# Which mutations help a small binder hold the RNase P protein?

The target is the ribonuclease P protein component from Bacteroidota (the sequence may be one domain of it), the protein partner of an RNA enzyme that trims precursor tRNAs.

Target sequence: MRMGFGKNERLKSQKVLQSVFDNGKALTSYPLKFIYLPLPACKDSQSQVAVMVGKKKFKHAVKRNQIKRKIREAYRLNKHLIFNNIEGNYAFLILYIGDDLPSYETIESSVVSLINKFITVEKNENADS

Starting binder, 63 residues: EFDFVWPGDYSDEFDDIFMEALLTKEELKEQIKEQGPKNLSKELIAMYEKLQGMFNEAMKKLQ

Backbone model:
């Protein structure tokens, strides 16, 4: 029996993950790849982000967590650029595709670059409608 | 105001498998673009079947 706890707050819904996989759009600014999908404007809808680092290139969890923390911090400090320019809610996935441990400066530059690309793409879509 | 940062509750195994599936999907999109109207080669079909398996495996790790 479902008790209605917690399932919608985590990106564990097969339907949402399927939609991101099927319909998500991608932007790249090495060493990051950015996947995005508009979410429905439902009463409980909110924007979500996930950060992923693969085990193949980084076998030690400490190093993967260091990369994840850098990406989350860079996004947290710069996400206002999205909020100030784009309306609506999105699912975002930020993938680390680099081969080496990155500096924070490299990560932040790529996050800002991806945010600007995202804003440009989404504003052009609205203008063409 | 909503929080854009999702605290990851995914396992390292899920991250690895789901990322591989997403990156394979991006490669598939590039190959479809390059091949044009004759886009249903055996290679493309095999990549699609691989994606389905990888996605199903990732979903098992999510649970």
């Amino acid at each position: 029996m479902r008790m209605g706890f917690g399932k919608n707050e985590r990106l564990k819904s097969q339907k949402v993950l399927q939609s991101v996989f099927d319909n998500g759009k991608a932007l790249t600014s090495y060493p990051l790849k950015f996947i995005y999908l508009p979410l429905p404007a439902c009463k409980d809808s909110q924007s979500q982000v996930a950060v992923m680092v693969g085990k193949k290139k980084f076998k030690h969890a400490v190093k993967r967590n260091q990369i994840k923390r850098k990406i989350r911090e860079a996004y947290r400090l710069n996400k206002h650029l999205i909020f100030n320019n784009i309306e609506g809610n999105y699912a975002f996935l930020i993938l680390y595709i680099g081969d080496d441990l990155p500096s924070y400066e490299t990560i932040e530059s790529s996050v800002v670059s991806l945010i600007n690309k995202f804003i440009t793409v989404e504003k052009n879509e609205n203008a063409d409608s | 105001e909503f929080d854009f940062v999702w605290p990851g509750d995914y396992s390292d195994e899920f991250d690895d498998i789901f990322m591989e599936a997403l990156l394979t999907k991006e490669e598939l999109k590039e190959q479809i673009k390059e091949q044009g109207p004759k886009n249903l080669s055996k290679e493309l079909i095999a990549m699609y079947e691989k994606l389905q398996g990888m996605f199903n495996e990732a979903m098992k790790k999510l649970q």

How does the starting design sit? A short strand near its beginning lies by the target's V49, and its first helix carries most of the interface. Greasy binder residues F14, F18, M19, L22 and L23 face the target's L17, F21, M52, L95 and neighbors. Acidic residues D12, D15 and E20 pair with the target's R64, K68 and K56. The second helix adds L51, F55 and M59 near the target's L17 and F21.

Structures and outcomes here are all computed: "tighter" or "looser" reflects a predicted interface score, not a measured affinity. Each round tests mutations on the best design so far.

## L62E

L62, on the binder's second helix, lies at the edge of the interface, just grazing the target's K12 and L17. I'm curious whether L62E leaves the target bound more firmly than the best design so far does.

Prediction: No, less firmly. E62 only grazes the target's Q14, and binder F4 loses its contacts with the target's S47, Y75 and K79. A likely reason is that a charged side chain gives up greasy contact near L17. The starting design stays the best.

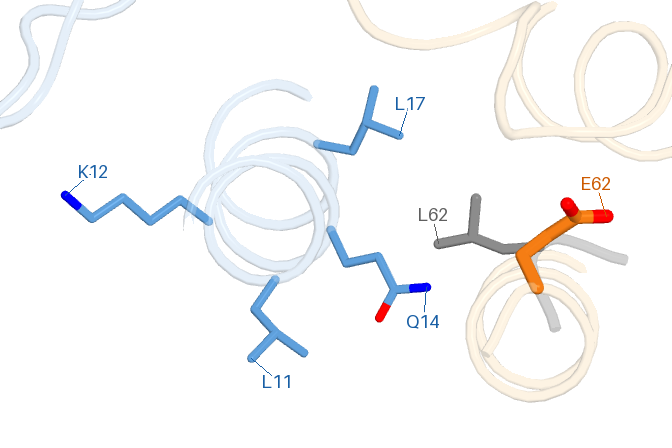
Close-up of L62E, with the old side chain in gray, the new one in orange and the target's L11, K12, Q14 and L17 in blue. The close-ups each come from a single predicted structure, whose polar contacts are dashed; the text goes by what most predictions agree on, which may be fewer bonds.

## D3L/Y10W

Two loop residues change together. D3 forms a salt bridge with the target's K79; Y10 packs on L11 and M52 and hydrogen-bonds to the backbone of L11. What is the verdict on D3L/Y10W: tighter, looser or the same?

Prediction: About the same. L3 packs on the target's Y75 and K79, while W10 moves to F5 and L17. Perhaps the new greasy and aromatic contacts offset the lost salt bridge and hydrogen bond. Neither mutation is kept.

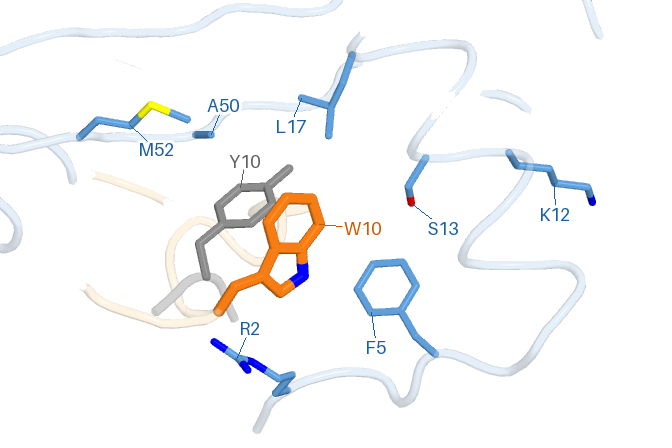
Close-up of Y10W, with the target's R2, F5, K12, S13, L17, A50 and M52.

## F55L

F55, on the second helix, packs on the target's L17, Q18 and F21. How does the F55L variant stack up against the best design so far?

Prediction: Ahead of it. L55 touches only F21, but binder Y48 now packs there too, and F18 reaches L93. The smaller leucine may simply fit better beside F21, though the contact list alone doesn't prove it. F55L is carried forward, making this the new best design.

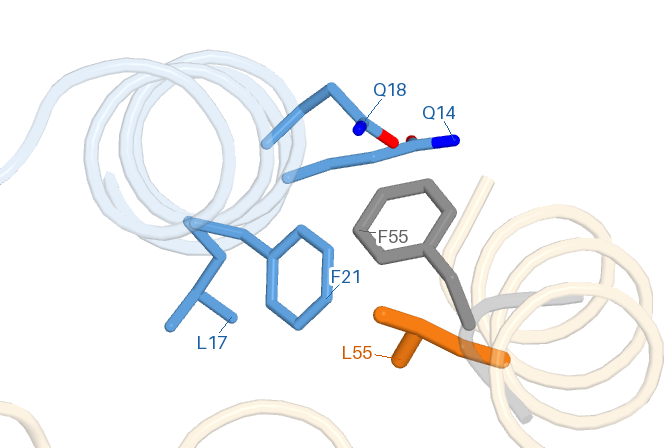
Close-up of F55L, with the target's Q14, L17, Q18 and F21.

## Y10F

In the updated design, Y10 packs on the target's S13 and L17. Phenylalanine keeps the ring and drops the hydroxyl. Does Y10F weaken or strengthen the binder's predicted association with the target?

Prediction: Weakens it. F10 still packs on L17 and adds A50 and M52, so its own contacts don't explain the result. Elsewhere, contacts from L22 and L23 to the target's I35 and L95 disappear, as does a backbone hydrogen bond from M59 to Q14. Y10 stays.

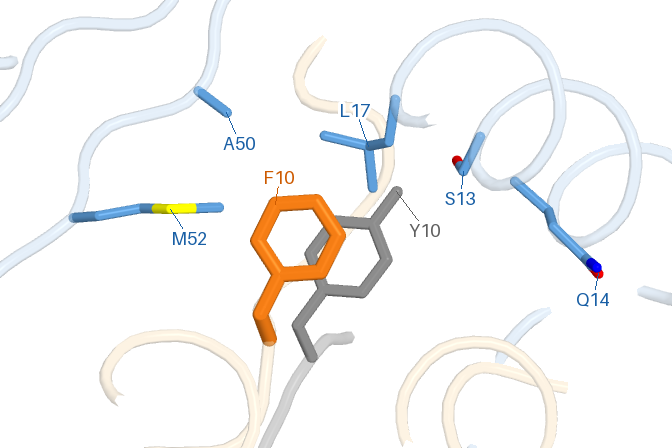
Close-up of Y10F, with the target's S13, Q14, L17, A50 and M52.

## D16N/E20R/A21K/L55G

Four positions change at once. D16 hydrogen-bonds to the backbone of the target's K55, E20 sits near K56, and A21 and L55 both pack on F21. Would this combination hold the target more firmly than the best design so far?

Prediction: No, far less firmly. The model can't place this variant with confidence, so there are no new contacts to interpret. One plausible problem is charge, since R20 would bring a positive group toward the target's lysines, but the round can't single out a culprit. All four mutations are dropped.

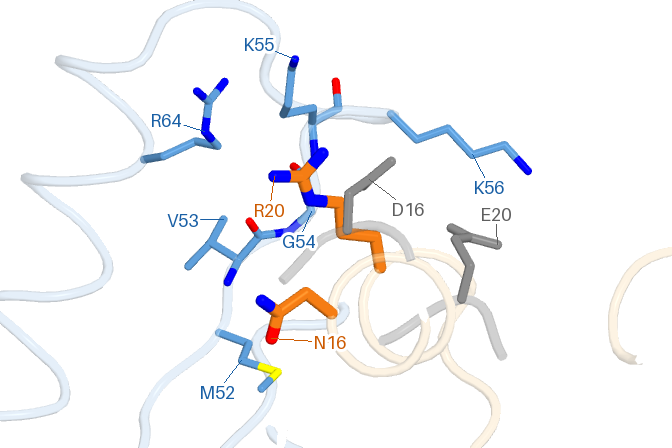
Close-up of D16N and E20R, with the variant laid onto the earlier design's pose and the target's M52, V53, G54, K55, K56 and R64.

## D15E/D16Q

These neighbors sit on the first helix. D15 packs on the target's M52 and forms a salt bridge with K68; D16 hydrogen-bonds to the backbone of K55. Does D15E/D16Q come out tighter, looser or the same?

Prediction: About the same. E15 keeps the salt bridge and adds a hydrogen bond to the backbone of V53. Q16 bonds to the backbone of V53 and K55. The binder's pose shifts, however, and D3 loses its salt bridge with K79, which may cancel the local gains. The best design is unchanged.

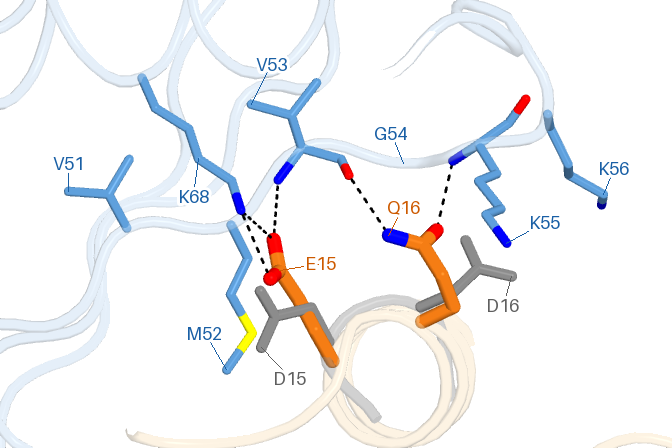
Close-up of D15E and D16Q, with the target's V51, M52, V53, G54, K55, K56 and K68.

## V5N/D12I/D16E/L55F

V5 barely meets the target's V49. D12 forms a salt bridge with R64 and packs on K55, D16 bonds to the backbone of K55, and L55 packs on F21. The last mutation restores the starting residue at 55. How does the set compare with the best design so far?

Prediction: Far behind it. N5 gains a hydrogen bond to the target's Q46, E16 keeps its bond to K55, and F55 touches Q18 as well as F21. I12, though, barely meets R64. Losing that charge pair is a reasonable suspect, but the mutations aren't tested apart. None is kept.

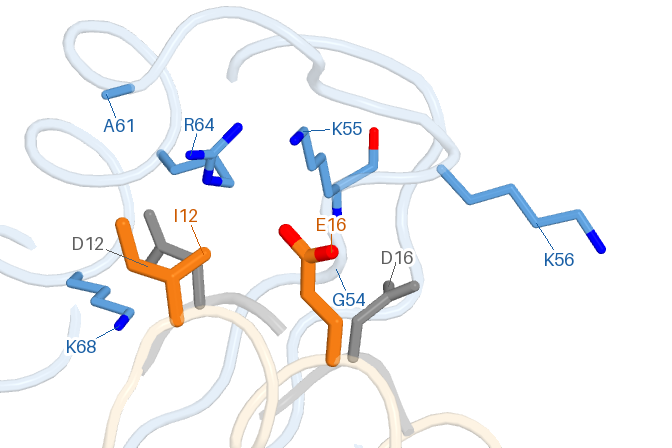
Close-up of D12I and D16E, with the target's G54, K55, K56, A61, R64 and K68.

## L22G/E26N

L22 packs on the target's F21 and I35, and E26, further along the same helix, packs on K33. Does the L22G/E26N variant weaken or strengthen the predicted association?

Prediction: Weakens it, by a large margin. G22 and N26 hardly touch the target, and neighboring L23 loses K33, L95 and I97. Glycine has no side chain to fill the greasy space by F21 and I35, which probably contributes, although N26 may share the blame. L22 and E26 remain.

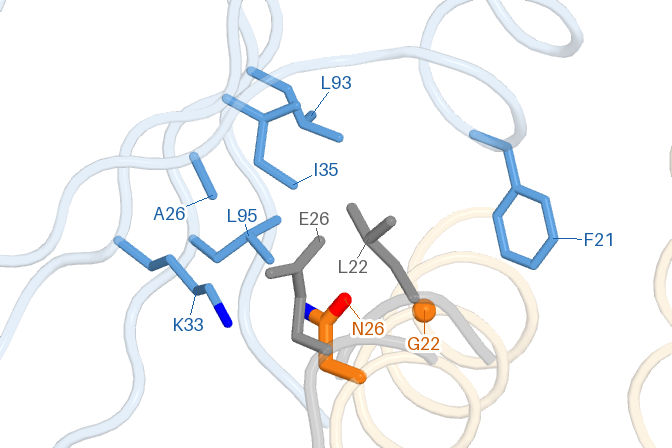
Close-up of L22G and E26N, with the target's F21, A26, K33, I35, L93 and L95.

## M19S

M19 sits mid-helix and packs on the target's M52, V53 and L95. Serine is shorter and polar. Does M19S leave the target bound more firmly?

Prediction: No, less firmly. S19 only brushes G54 and L95. L22 picks up a contact with L95, but that doesn't make up the difference. The likely reason is lost greasy surface against the target's M52 and V53. M19 stays.

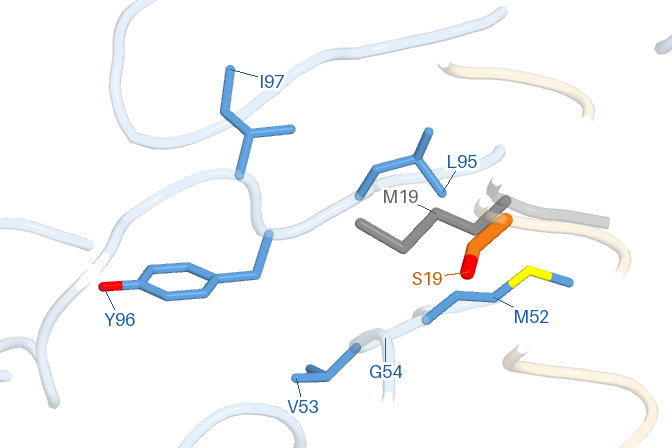
Close-up of M19S, with the target's M52, V53, G54, L95, Y96 and I97.

## E13D/D15E/L22F/M47R

E13 and M47 have no steady contact with the target. D15 packs on M52 and pairs with K68; L22 packs on F21 and I35. With all four changed, is the verdict tighter, looser or the same?

Prediction: Tighter. D13 forms a salt bridge with the target's K55, E15 keeps its pairing with K68, and F22 adds A26 to its contacts. R47, less helpfully, sits near the like-charged K56. The larger F22 and the new charge pair are likely contributors, but the gain belongs to the set. All four mutations are carried forward in the new best design.

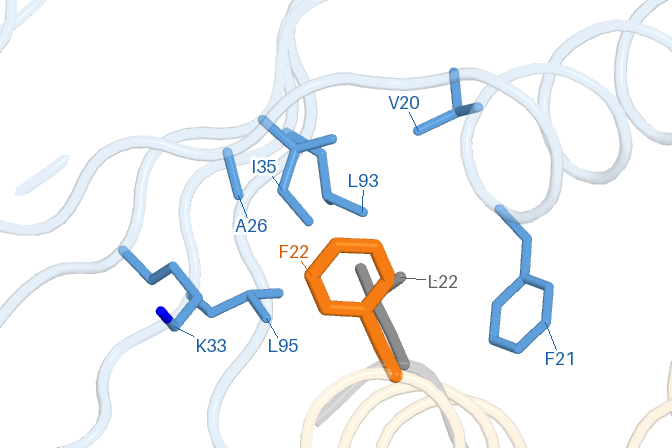
Close-up of L22F, with the target's V20, F21, A26, K33, I35, L93 and L95.

## Y48R/L62Y

Both residues are on the second helix: Y48 packs on the target's F21, and L62 packs on Q14. How does Y48R/L62Y stack up against the best design so far?

Prediction: Far behind it. The modelled complex is too uncertain to yield reliable contacts. Replacing an aromatic residue with a charged one beside F21 may hurt, but the two mutations can't be separated. Y48 and L62 stay.

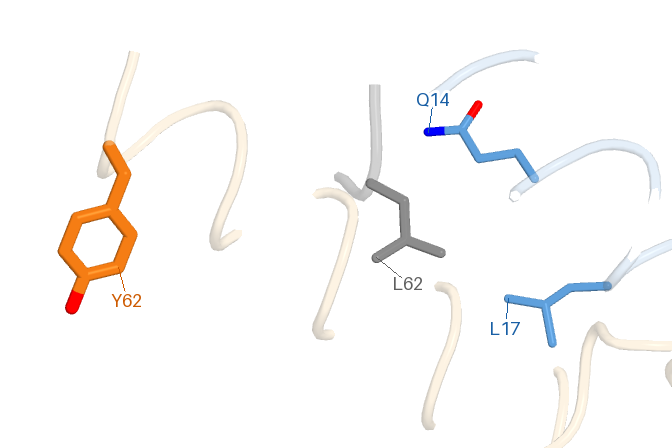
Close-up of L62Y, with the variant laid onto the earlier design's pose and the target's Q14 and L17.

## E15L/F18Y

E15 packs on the target's M52 and pairs with K68. F18 packs on L17, F21, M52 and L93. Does changing both weaken or strengthen the predicted hold?

Prediction: Weakens it. Y18 keeps all of F18's packing and adds hydrogen bonds to the backbone of L17 and F21. L15 barely touches M52, and E20 also loses its salt bridge with K56. The missing negative charge opposite K68 is the likelier cause, though F18Y isn't cleared. Neither mutation is kept.

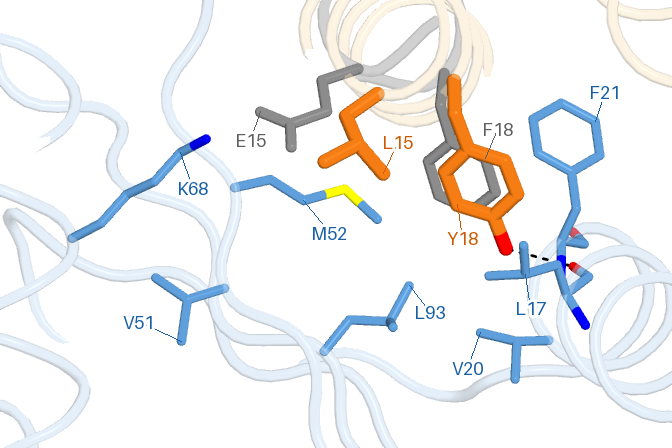
Close-up of F18Y and E15L, with the target's L17, V20, F21, V51, M52, K68 and L93.

## E1Q

E1 is the binder's first residue and has no steady contact with the target. Does removing its charge with E1Q make the predicted hold any firmer?

Prediction: No, it is about as firm. Q1 has no steady contact either, so there is little here for the mutation to alter. E1 stays.

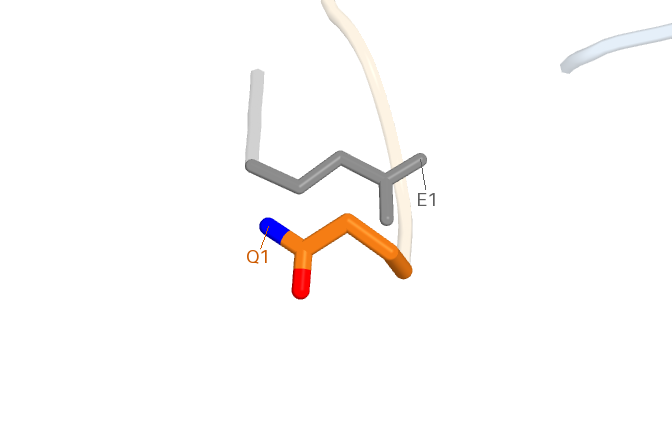
Close-up of E1Q, with the old binder laid onto the new pose and no target residue near enough to be drawn.

## W6K

W6, on the binder's strand, packs on the target's V16 and A50. Lysine trades a large aromatic ring for a flexible positive chain. Is W6K tighter, looser or the same?

Prediction: About the same. K6 makes no steady contact, but its neighbors adjust: D3 gains a backbone pairing with V49, F4 packs on R72 and V5 on L11. Those contacts may compensate for the lost ring. W6 stays.

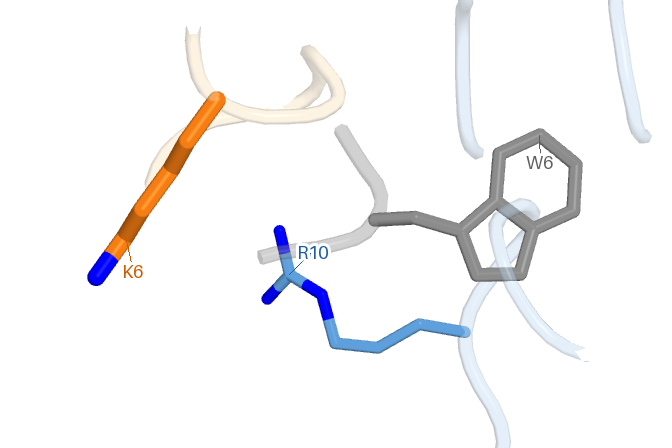
Close-up of W6K, with the old binder laid onto the new pose and the target's R10.

## P7L/D16Q

P7 follows the strand and has no steady contact. D16 packs on the target's K55 and hydrogen-bonds to the backbone of K55 and K56. How does P7L/D16Q compare with the best design so far?

Prediction: Ahead of it. L7 packs on Q48, V49 and A50 and pairs backbone to backbone with V49; nearby, V5 pairs with S47. Q16 keeps its backbone hydrogen bonds and also packs on G54. Leucine's added greasy contact probably helps, but the two mutations are scored together. Both are carried forward in the new best design.

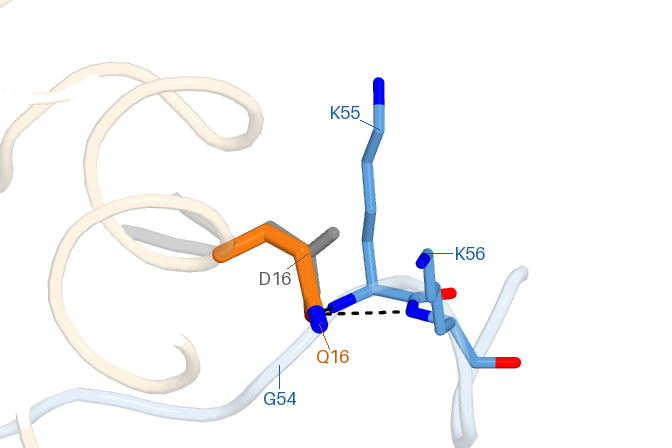
Close-up of D16Q, with the target's G54, K55 and K56.

## I17L

I17 is on the first helix but makes no steady contact with the target. Does I17L weaken or strengthen the predicted association?

Prediction: Neither, to any clear degree. L17 on the binder still has no steady contact, and the swap is between two greasy residues of similar size. M59 loses its packing on the target's Q18, with no clear effect on the ranking. I17 stays.

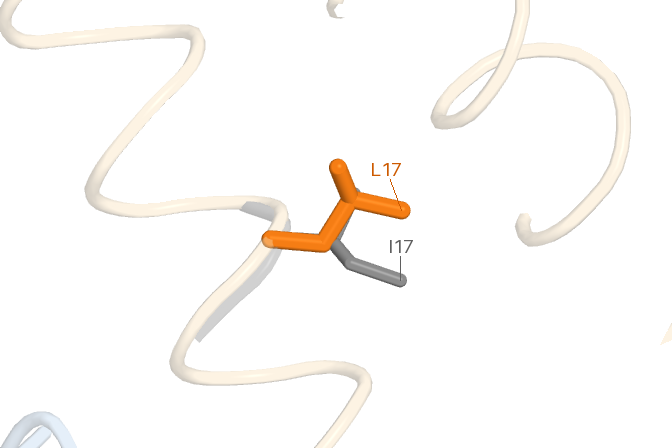
Close-up of I17L, with no target residue near enough to be drawn.

## The final design

The overall best is the P7L/D16Q design, which also carries F55L, E13D, D15E, L22F and M47R. It is predicted to bind far better than the start, in a confidently modelled interface.

Final sequence: EFDFVWLGDYSDDFEQIFMEAFLTKEELKEQIKEQGPKNLSKELIARYEKLQGMLNEAMKKLQ

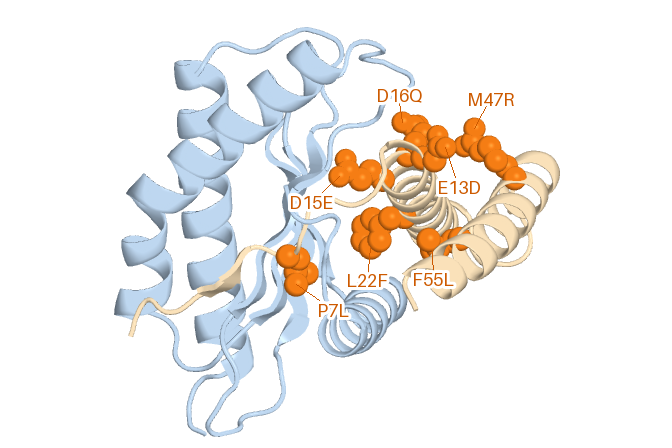
The whole final complex, with the target in pale blue, the binder in pale orange and the side chains that differ from the start as orange spheres.

## What does this target want from a binder?

The predictions favor a first helix with one greasy face and one acidic face. Positions 18, 19, 22 and 23 lie against the target's F21, I35, M52 and L95 region. M19 has the clearest support, since serine alone costs predicted binding. At 22, large and greasy looks best: phenylalanine belongs to a winning set and glycine to a badly losing one.

Around the target's K55, K56, R64 and K68, the favored partners are acids at 12, 13, 15 and 20. Either aspartate or glutamate serves at 15. Position 16 accepts aspartate or glutamine, both able to bond to the target's backbone. Losing acids at 12, 15 or 20 appears only in losing combinations, so the warning is reasonable but not isolated.

On the second helix, leucine at 55 is favored over phenylalanine, and leucine at 62 over glutamate. Tyrosine at 10 does better than phenylalanine, for reasons the contacts leave unclear. Leucine at 7 is promising for the strand's edge beside V49, though it was tested alongside D16Q.

What should a designer avoid? Chiefly, short or polar replacements in the greasy core, and giving up acids that face the target's basic patch. Positions 1 and 17, away from the interface, seem to tolerate the modest swaps tried, and W6K is also neutral in the one design where it is tested.